Designing a minibinder against the BceR response regulatory domain

The starting design is a 77-residue helical minibinder that lies with its first two helices against the response regulatory domain of Bacillus subtilis sensory transduction protein BceR. All structures and outcomes described here are computed, not measured.

Target sequence: KLLLIEDDESLFHEIKDRLTGWSYDVYGIQDFSQVLQEFAAVNPDCVIIDVQLPKFDGFHWCRLIRSRSNVPILFLSSRDHPADMVMSMQLGADDFIQKPFHFDVLIAKIQAMF

Starting binder: SLLSPLEAFMRAAERYRELARRYGVEVSENELARRLIEAFFAAKREWRRRGGSEEDLQRMAAEAMRREGEAYVESLR

Structure prediction before any mutation:
């Protein structure tokens, strides 16, 4: 199971469709004010988090998820800032990918988590 | 004593800035940071596969960042 925390509906469905083609079960977030509750309900094997989200950013949610779980966490970021990479490392993420990205790179990074 | 991932990163970055100064080469701070962090994540993936302790992660990550920083600075000579 993969939990994809991405508020851009077009990008979400593109990623989900591609990952489903690789036989992954992909879950999303219905209410971005309740990400931690939805994470617990899904109980995913890997989490993919966009840094830019409504209400609270992806770093906020990574910190909270990591305080309760050792699940692999991969960040998506639209910024070319090393500070975001450093923050992801400090908060306990497992990898980082910068948008725009080739889907083959995303797949390879997900496969490396298992 | 164990260093946090951030502390280990900062020590590695300063080490390779200093090495670059001694060699008389310019480092891109953004590229150094990117290489060290990618090395950290690669080490963490290996650590997950092995099922080691947190101390094992710290050692593996520090060594990976050391090797990558050295390779980057060497590539600039």
């Amino acid at each position: 199971k993969l939990l994809l925390i991405e508020d851009d509906e077009s990008l979400f469905h593109e990623i989900k469709d591609r990952l489903t083609g690789w036989s992954y079960d992909v879950y999303g977030i219905q209410d971005f004010s309740q990400v931690l509750q939805e994470f617990a309900a899904v109980n995913p094997d890997c989490v993919i988090i966009d840094v830019q989200l409504p209400k609270f950013d992806g770093f906020h949610w990574c910190r909270l998820i990591r305080s309760r779980s050792n699940v692999p966490i991969l960040f998506l970021s639209s910024r070319d800032h090393p500070a975001d990479m450093v923050m992801s490392m400090q908060l306990g993420a497992d990898d980082f990918i910068q948008k725009p990205f080739h889907f083959d790179v995303l797949i390879a990074k997900i496969q490396a988590m298992f | 004593s164990l260093l946090s991932p951030l502390e280990a990163f900062m020590r590695a970055a300063e080490r390779y800035r200093e090495l670059a100064r001694r060699y008389g080469v310019e480092v891109s701070e953004n590229e150094l940071a990117r290489r060290l962090i990618e090395a950290f994540f690669a080490a963490k993936r290996e650590w997950r596969r092995r099922g080691g302790s947190e101390e094992d992660l710290q050692r593996m990550a520090a060594e990976a960042m050391r090797r990558e920083g050295e390779a980057y600075v060497e590539s600039l000579r």

On binder helix 1, Pro5 and Phe9 meet a target helix around Val86 and Met89. On binder helix 2, Asn30, Arg34, Ile37 and Phe40 follow that target helix from Pro82 past Met85 to Met89, and binder Phe41 reaches from there to target Ala93, Asp94 and Asp95. Further along, binder Lys44 and Arg48 form salt bridges with target Asp94, while binder Arg45 pairs with target Asp95.

Trial 1, I37V+E38Q on helix 2, scores far above the start and becomes the running best. Binder Val37 keeps the isoleucine's contacts with target Met85 and Val86 and adds Met89, while Gln38 only grazes target Met85, as the glutamate did. The smaller hydrophobe may let the helices settle together, but removing a negative charge could matter too, and neither replacement is tested alone.

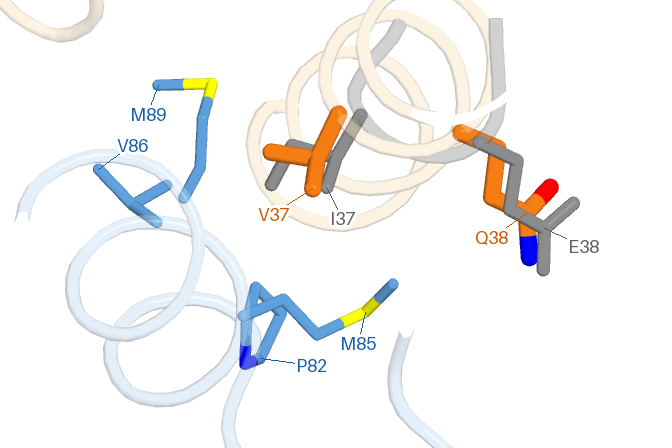
I37V+E38Q beside target Met85, Val86 and Met89, with old side chains in gray, new ones in orange and target residues in blue. Here and below, any dashes link polar atoms that lie close in one sampled model; only those that persist from model to model count as bonds in the text.

Trial 2 tries F9Y+R34W, which is predicted to diminish binding and is dropped. On helix 1, Tyr9 still rests against target Val86 and Met89, but brings a hydroxyl to a greasy patch. On helix 2, Trp34 stays on target Met85 but loses the salt bridge that Arg34 makes to target Asp80 in the current model. Either cost could be responsible.

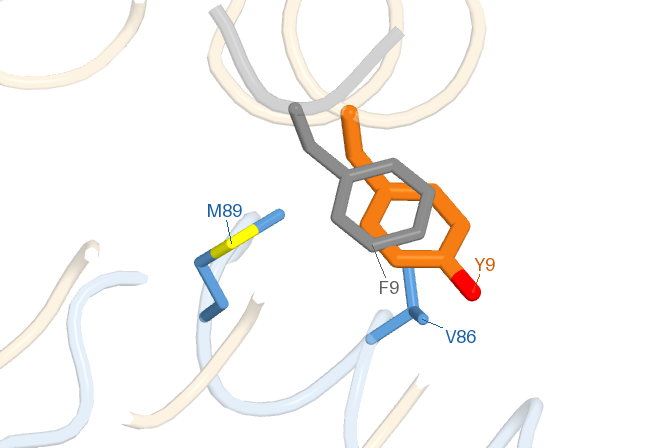
F9Y with target Val86 and Met89.

In trial 3, P5L+F9M+K44R makes the design far less likely to bind, by the model, than the running best. Beforehand, binder Pro5 touches target Met89 and Gln90, and binder Phe9 covers target Val86 and Met89. Binder Lys44 supplements its salt bridge with hydrogen bonds to the backbone of target Gly92 and Ala93. The variant cannot be placed reliably, so its contacts are unknown and the blame cannot be divided.

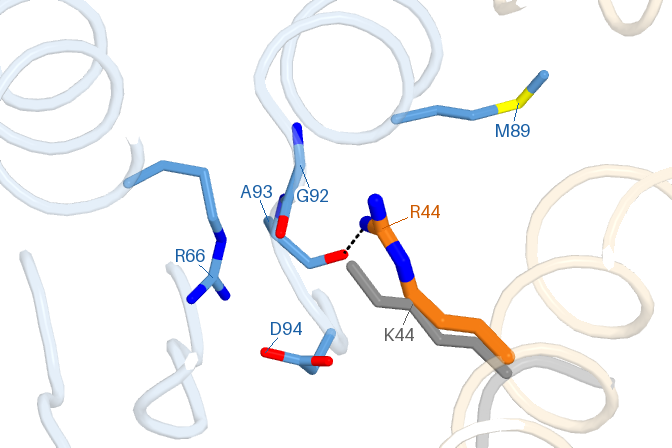
K44R near target Arg66, Gly92, Ala93 and Asp94.

Trial 4, R48G+R49L on helix 2, is predicted to be very damaging. Binder Arg48 pairs with target Asp94, hydrogen-bonds to the backbone of target Asn70 and leans on target Pro72, and glycine does none of this. Position 49 has no lasting contact either way. Losing Arg48 is the likelier cause, perhaps compounded by glycine loosening the helix, and a new contact between binder Phe41 and target Ser88 does not compensate.

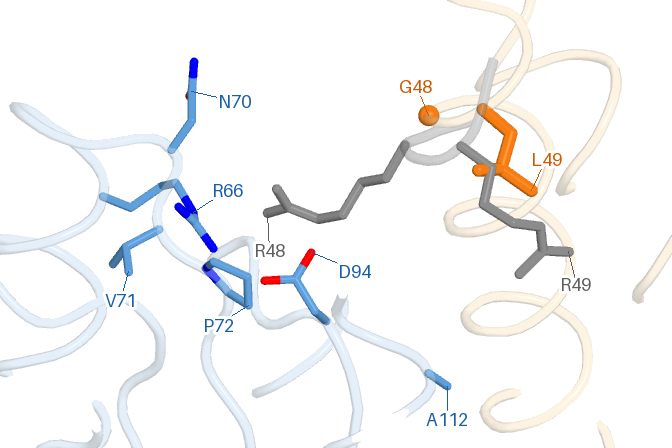
R48G+R49L with target Asn70, Pro72 and Asp94.

Trial 5 puts L6D into helix 1 and scores below the running best. Binder Leu6 lies against target Gln90 and makes a backbone hydrogen bond to it. Asp6 keeps the contact without the bond, binder Pro5 leaves target Met89, and binder Arg45 ends up near the similarly charged target Lys109. A carboxylate at this edge may shift the binder's seating.

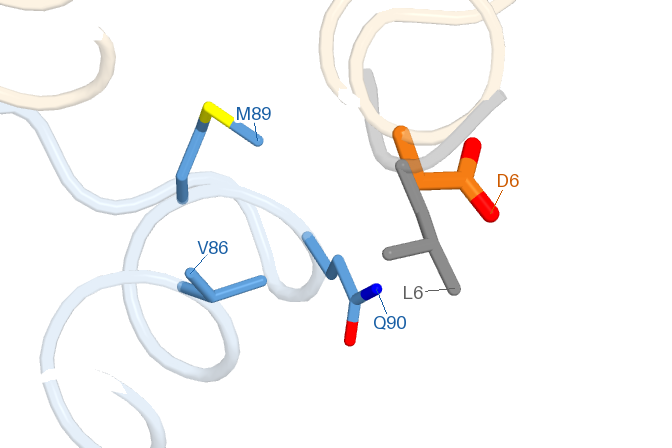
L6D beside target Val86, Met89 and Gln90.

Trial 6 combines S4T+V37I+K44Y and is predicted to be very harmful, with no dependable bound arrangement emerging. Binder Ser4, in a loop, only brushes target Gln90, and Ile37 restores a residue that the starting design accommodated against target Met85 and Val86. Suspicion therefore falls mostly on Tyr44, which cannot supply the lysine's charge to target Asp94, although this trial does not isolate it.

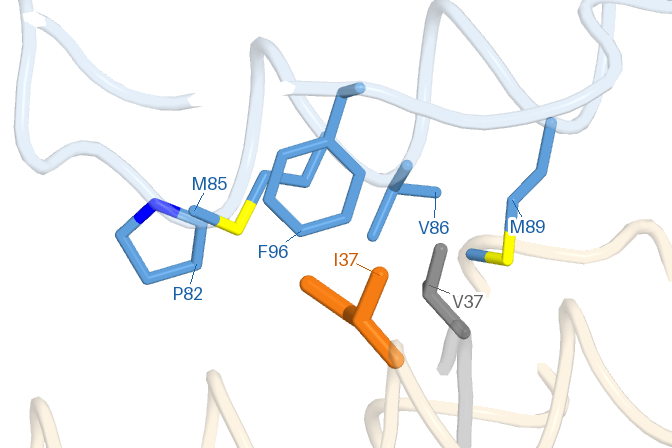
V37I with target Met85, Val86 and Met89.

Trial 7 makes the single replacement K44D, which scores far below the running best. The model finds no trustworthy placement for it. Lysine offers a long reach and a positive tip to target Asp94 and the backbone of Gly92 and Ala93. Aspartate is short, cannot donate those hydrogen bonds and would probably repel Asp94. Any attraction to nearby target Arg66 seems insufficient.

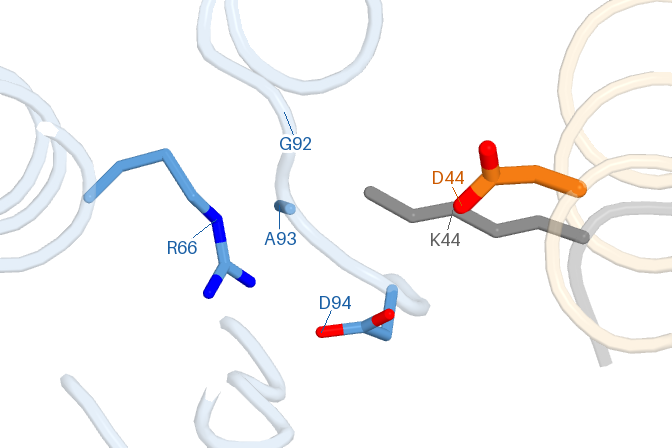
K44D among target Arg66, Gly92, Ala93 and Asp94.

Trial 8, N30D on helix 2, is predicted to boost binding and is carried into the running best. Both asparagine and aspartate sit against target Pro82, so the contacts do not explain the gain. An effect on the binder's own helix or charge balance is possible.

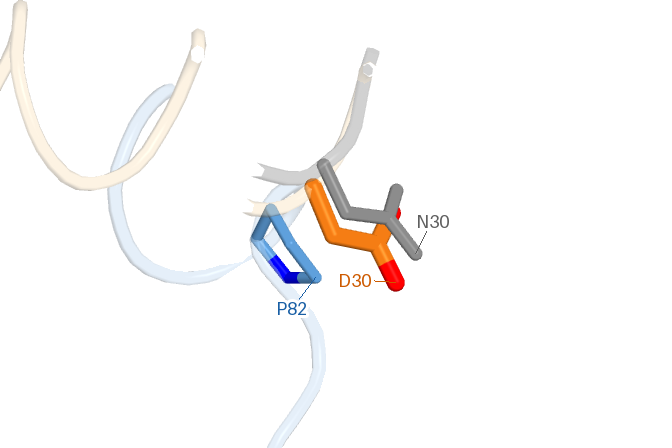
N30D next to target Pro82.

With F41Y on helix 2, trial 9 is less likely to bind, by the model. Binder Phe41 nestles among target Met89, Ala93, Asp94, Asp95 and Phe96. Tyrosine adds hydrogen bonds to target Ser88 and the Met89 backbone but gives up Phe96. The new bonds may not repay the cost of stripping water from the hydroxyl and moving the ring.

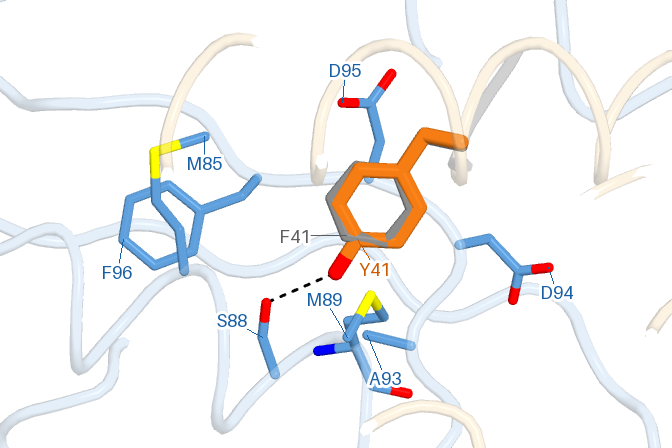
F41Y surrounded by target Ser88, Met89, Asp95 and Phe96.

Trial 10, A8V+Y16F+Y23A, is predicted to be advantageous, and all three replacements join the running best. They lie on helix 1, and none holds a persistent target contact before or after. The benefit may come from how the binder packs internally, but it cannot be assigned to any one of them.

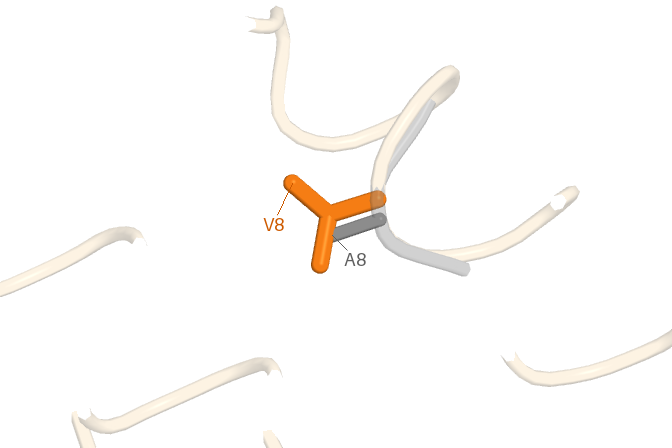
A8V, with no target residue close enough to be drawn.

Trial 11 pairs P5L+R48F and scores far below the new running best. Binder Pro5 sits on target Met89 and Gln90, whereas Leu5 merely skims Met89. Binder Leu6 loses its backbone hydrogen bond to target Gln90, although binder Leu2 now reaches that residue. At the other end, Phe48 keeps none of the arginine's contacts with target Asn70, Pro72 and Asp94. Both ends may contribute to the drop.

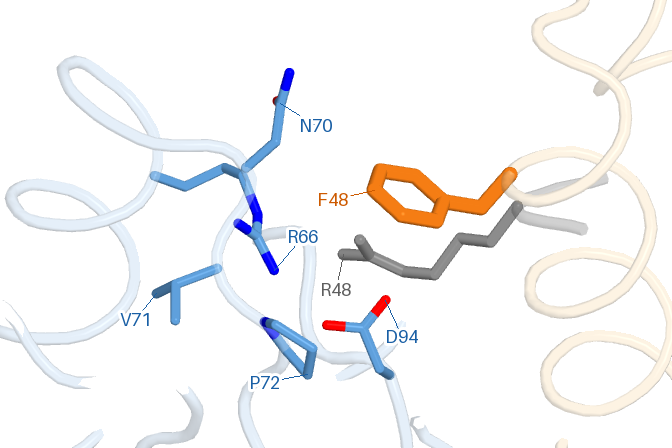
R48F with target Asn70, Pro72 and Asp94.

In trial 12, R34V+R45A+R48E is predicted to diminish binding sharply, and the binder's position becomes uncertain. These helix 2 replacements remove Arg34 from target Met85, Arg45 from target Asp95 and Ala112, and Arg48 from target Asp94 and the Asn70 loop. Taking positive charges from an acidic patch while adding a negative one is a plausible cause, though the individual shares are unknown.

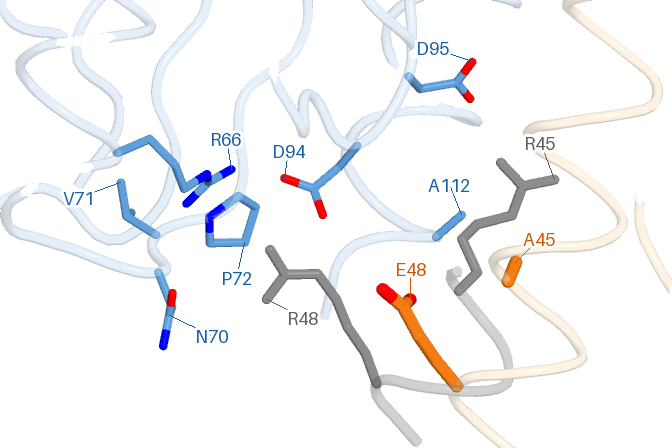
R45A+R48E near target Asn70, Asp94, Asp95 and Ala112.

Trial 13 tests R48L by itself, and it is predicted to be very damaging. Leu48 makes only glancing contact with target Asp94, losing the salt bridge, the hydrogen bond to target Asn70 and the packing on target Pro72. Binder Pro5 also slips off target Gln90. Since leucine suits helices well, the result points to the arginine's charge, reach and hydrogen bonding as what this site needs.

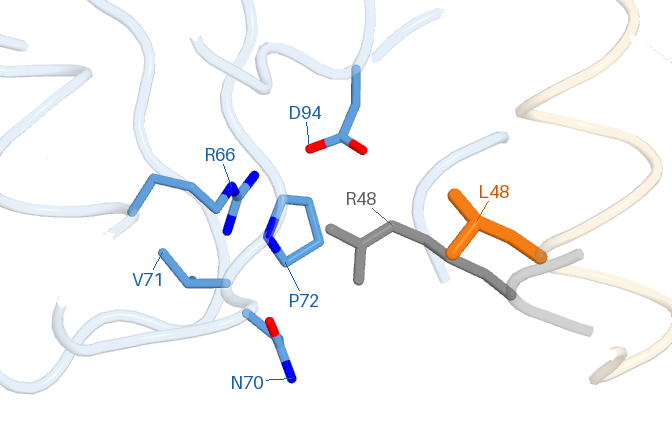
R48L beside target Arg66, Asn70, Pro72 and Asp94.

Trial 14, D30L+F41Y, scores below the running best. Binder Leu30 spreads from target Pro82 onto Asp80 and Met85, binder Ala33 gains target Pro82, and binder Gln38 loses target Met85. Tyr41 again trades target Phe96 for hydrogen bonds to Ser88 and the Met89 backbone. F41Y was unfavorable alone, so it may account for the decline, and the wider packing at position 30 does not rescue the pair.

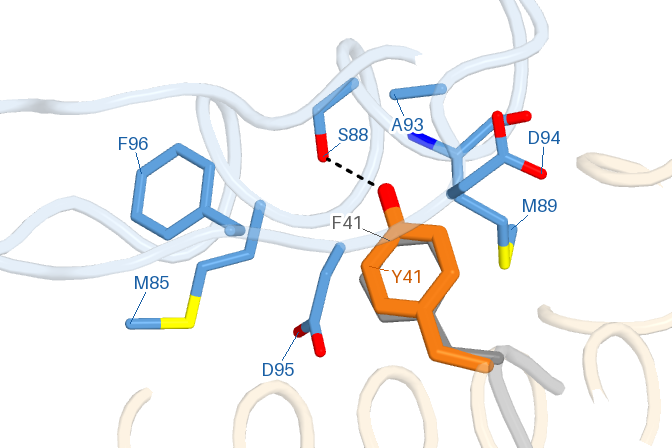
F41Y with target Met85, Ser88, Met89 and Phe96.

Trial 15 brings in L6K+R48L and is much less likely to bind, by the model. Binder Lys6 preserves both the packing and the backbone hydrogen bond with target Gln90. Leu48 again scarcely reaches target Asp94, and binder Phe41 loses target Ala93. R48L alone produced a similarly large drop, so little can be concluded about Lys6.

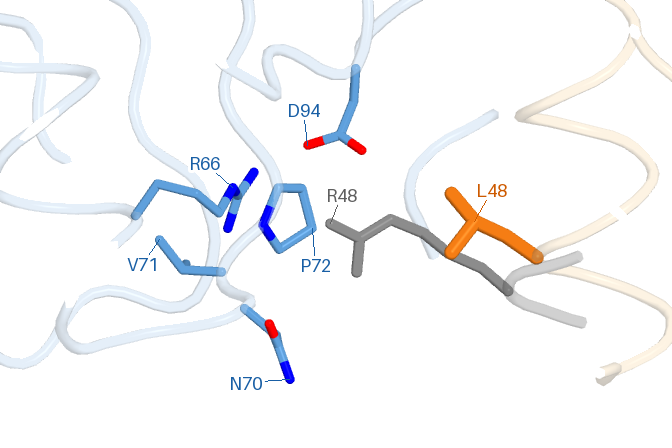
R48L near target Asn70, Pro72 and Asp94.

For trial 16, R34K+V37S+F40R on helix 2 is predicted to be very harmful. Lys34 only brushes target Pro82 and Met85, Ser37 keeps target Met85 but loses Val86 and Met89, and Arg40 puts a charged side chain on target Met89 where a ring had been. Binder Phe41 loses target Ala93, and binder Arg45 leaves target Ala112 and approaches Lys109. Together, these polar residues probably cover the hydrophobic patch poorly.

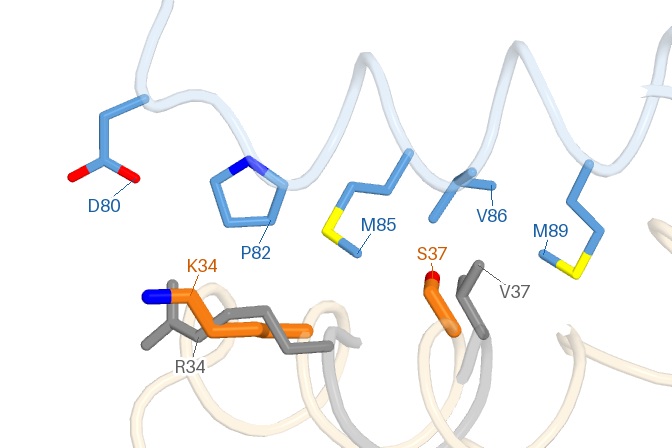
R34K+V37S with target Pro82, Met85, Val86 and Met89.

Trial 17, Q38R+E54L+A62E, is predicted to be tolerated, scoring about level with the running best, which stays as it is. Arg38 touches target Met85 more lightly than the glutamine does, while binder Arg34 picks up target Pro82. Positions 54 and 62, on helix 3, have no sustained target contact in either form. This fits peripheral roles, although opposing effects could be cancelling.

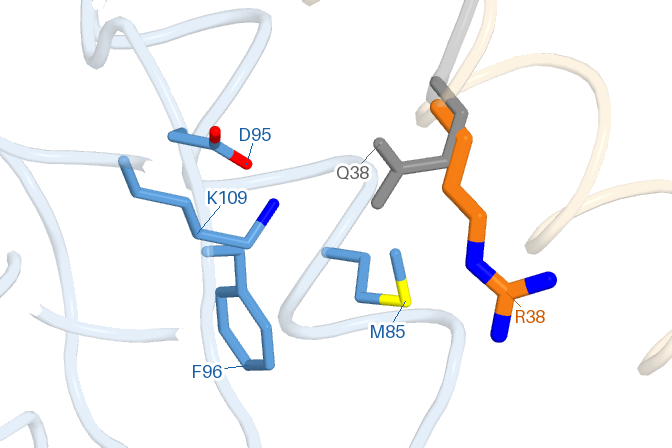
Q38R beside target Met85, Asp95, Phe96 and Lys109.

In trial 18, F41I+M65D scores far below the running best. Ile41 retains target Met89, Asp95 and Phe96 but misses Ala93 and Asp94. On helix 3, Asp65 loses the methionine's faint contact with target Met89. Binder Phe9 and Val37 also come off target Met89, and binder Gln38 off target Met85. A charge so near the hydrophobic cluster may disturb it, adding to the loss of the ring.

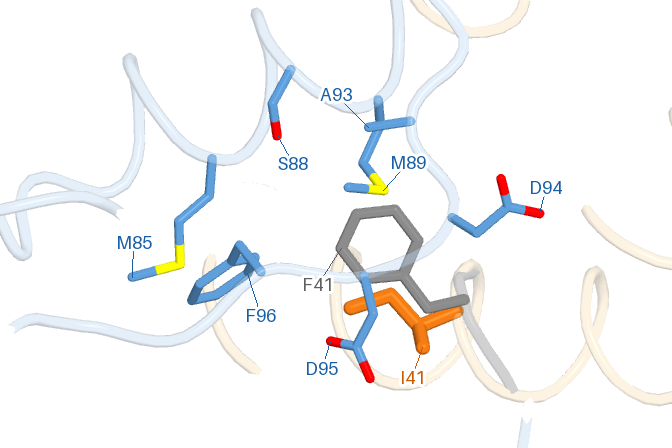
F41I among target Met89, Ala93, Asp94, Asp95 and Phe96.

Trial 19 makes F41I alone, which is predicted to diminish binding and is not kept. Ile41 contacts target Asp94, Asp95 and Phe96 but no longer Met89 or Ala93. Binder Val37 loses target Met89, binder Gln38 loses target Met85, and binder Lys44 loses its hydrogen bond to target Ala93. The smaller, branched side chain seems unable to fill the ring's space. The drop is milder than in trial 18, suggesting that M65D carried its own cost there.

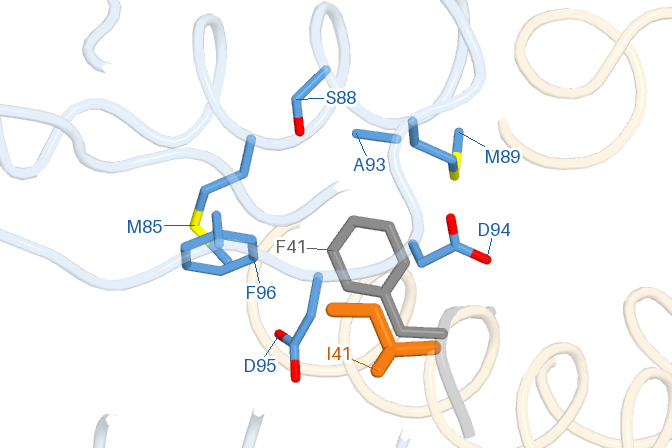
F41I with target Met85, Met89, Ala93 and Phe96.

The overall best is the design from trial 10, carrying A8V+Y16F+Y23A+N30D+I37V+E38Q. It scores far above the start, and its interface is predicted with confidence.

Final binder: SLLSPLEVFMRAAERFRELARRAGVEVSEDELARRLVQAFFAAKREWRRRGGSEEDLQRMAAEAMRREGEAYVESLR

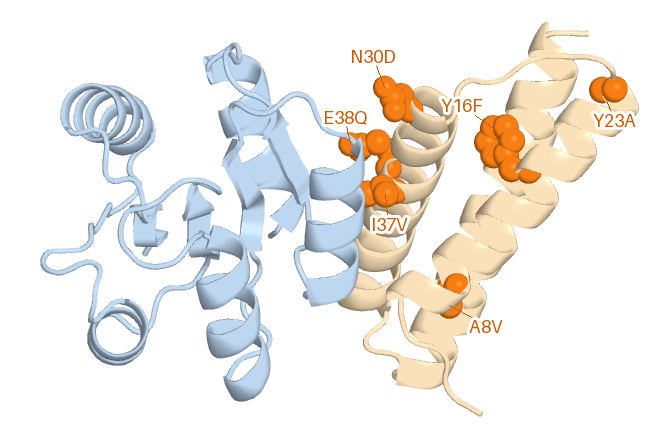
The whole final complex, with the target in pale blue, the binder in pale orange and side chains that differ from the start as orange spheres.

The predictions favor a binder that covers target Met85, Val86 and Met89 with well-fitted nonpolar side chains, here Phe9, Val37, Phe40 and Phe41. Binder position 41 does best with phenylalanine, ahead of both tyrosine and isoleucine. At the edges, the favored arrangement has binder Pro5 and Leu6 against target Gln90, and aspartate in preference to asparagine at binder position 30, beside target Pro82. Helix 1 positions away from the interface can also help, for reasons the contacts do not reveal.

Around target Asp94, the predictions favor long, positive side chains that can also hydrogen-bond to the neighboring loop backbones. Single replacements support this for binder Lys44 and Arg48, while the pairing of binder Arg45 with target Asp95 is tested only in combination. The changes to avoid in the binder are removing or reversing the charges at 44 and 48, placing aspartate at 6 or probably 65, making the hydrophobic face polar, and trading the fit of Phe41 for extra hydrogen bonds.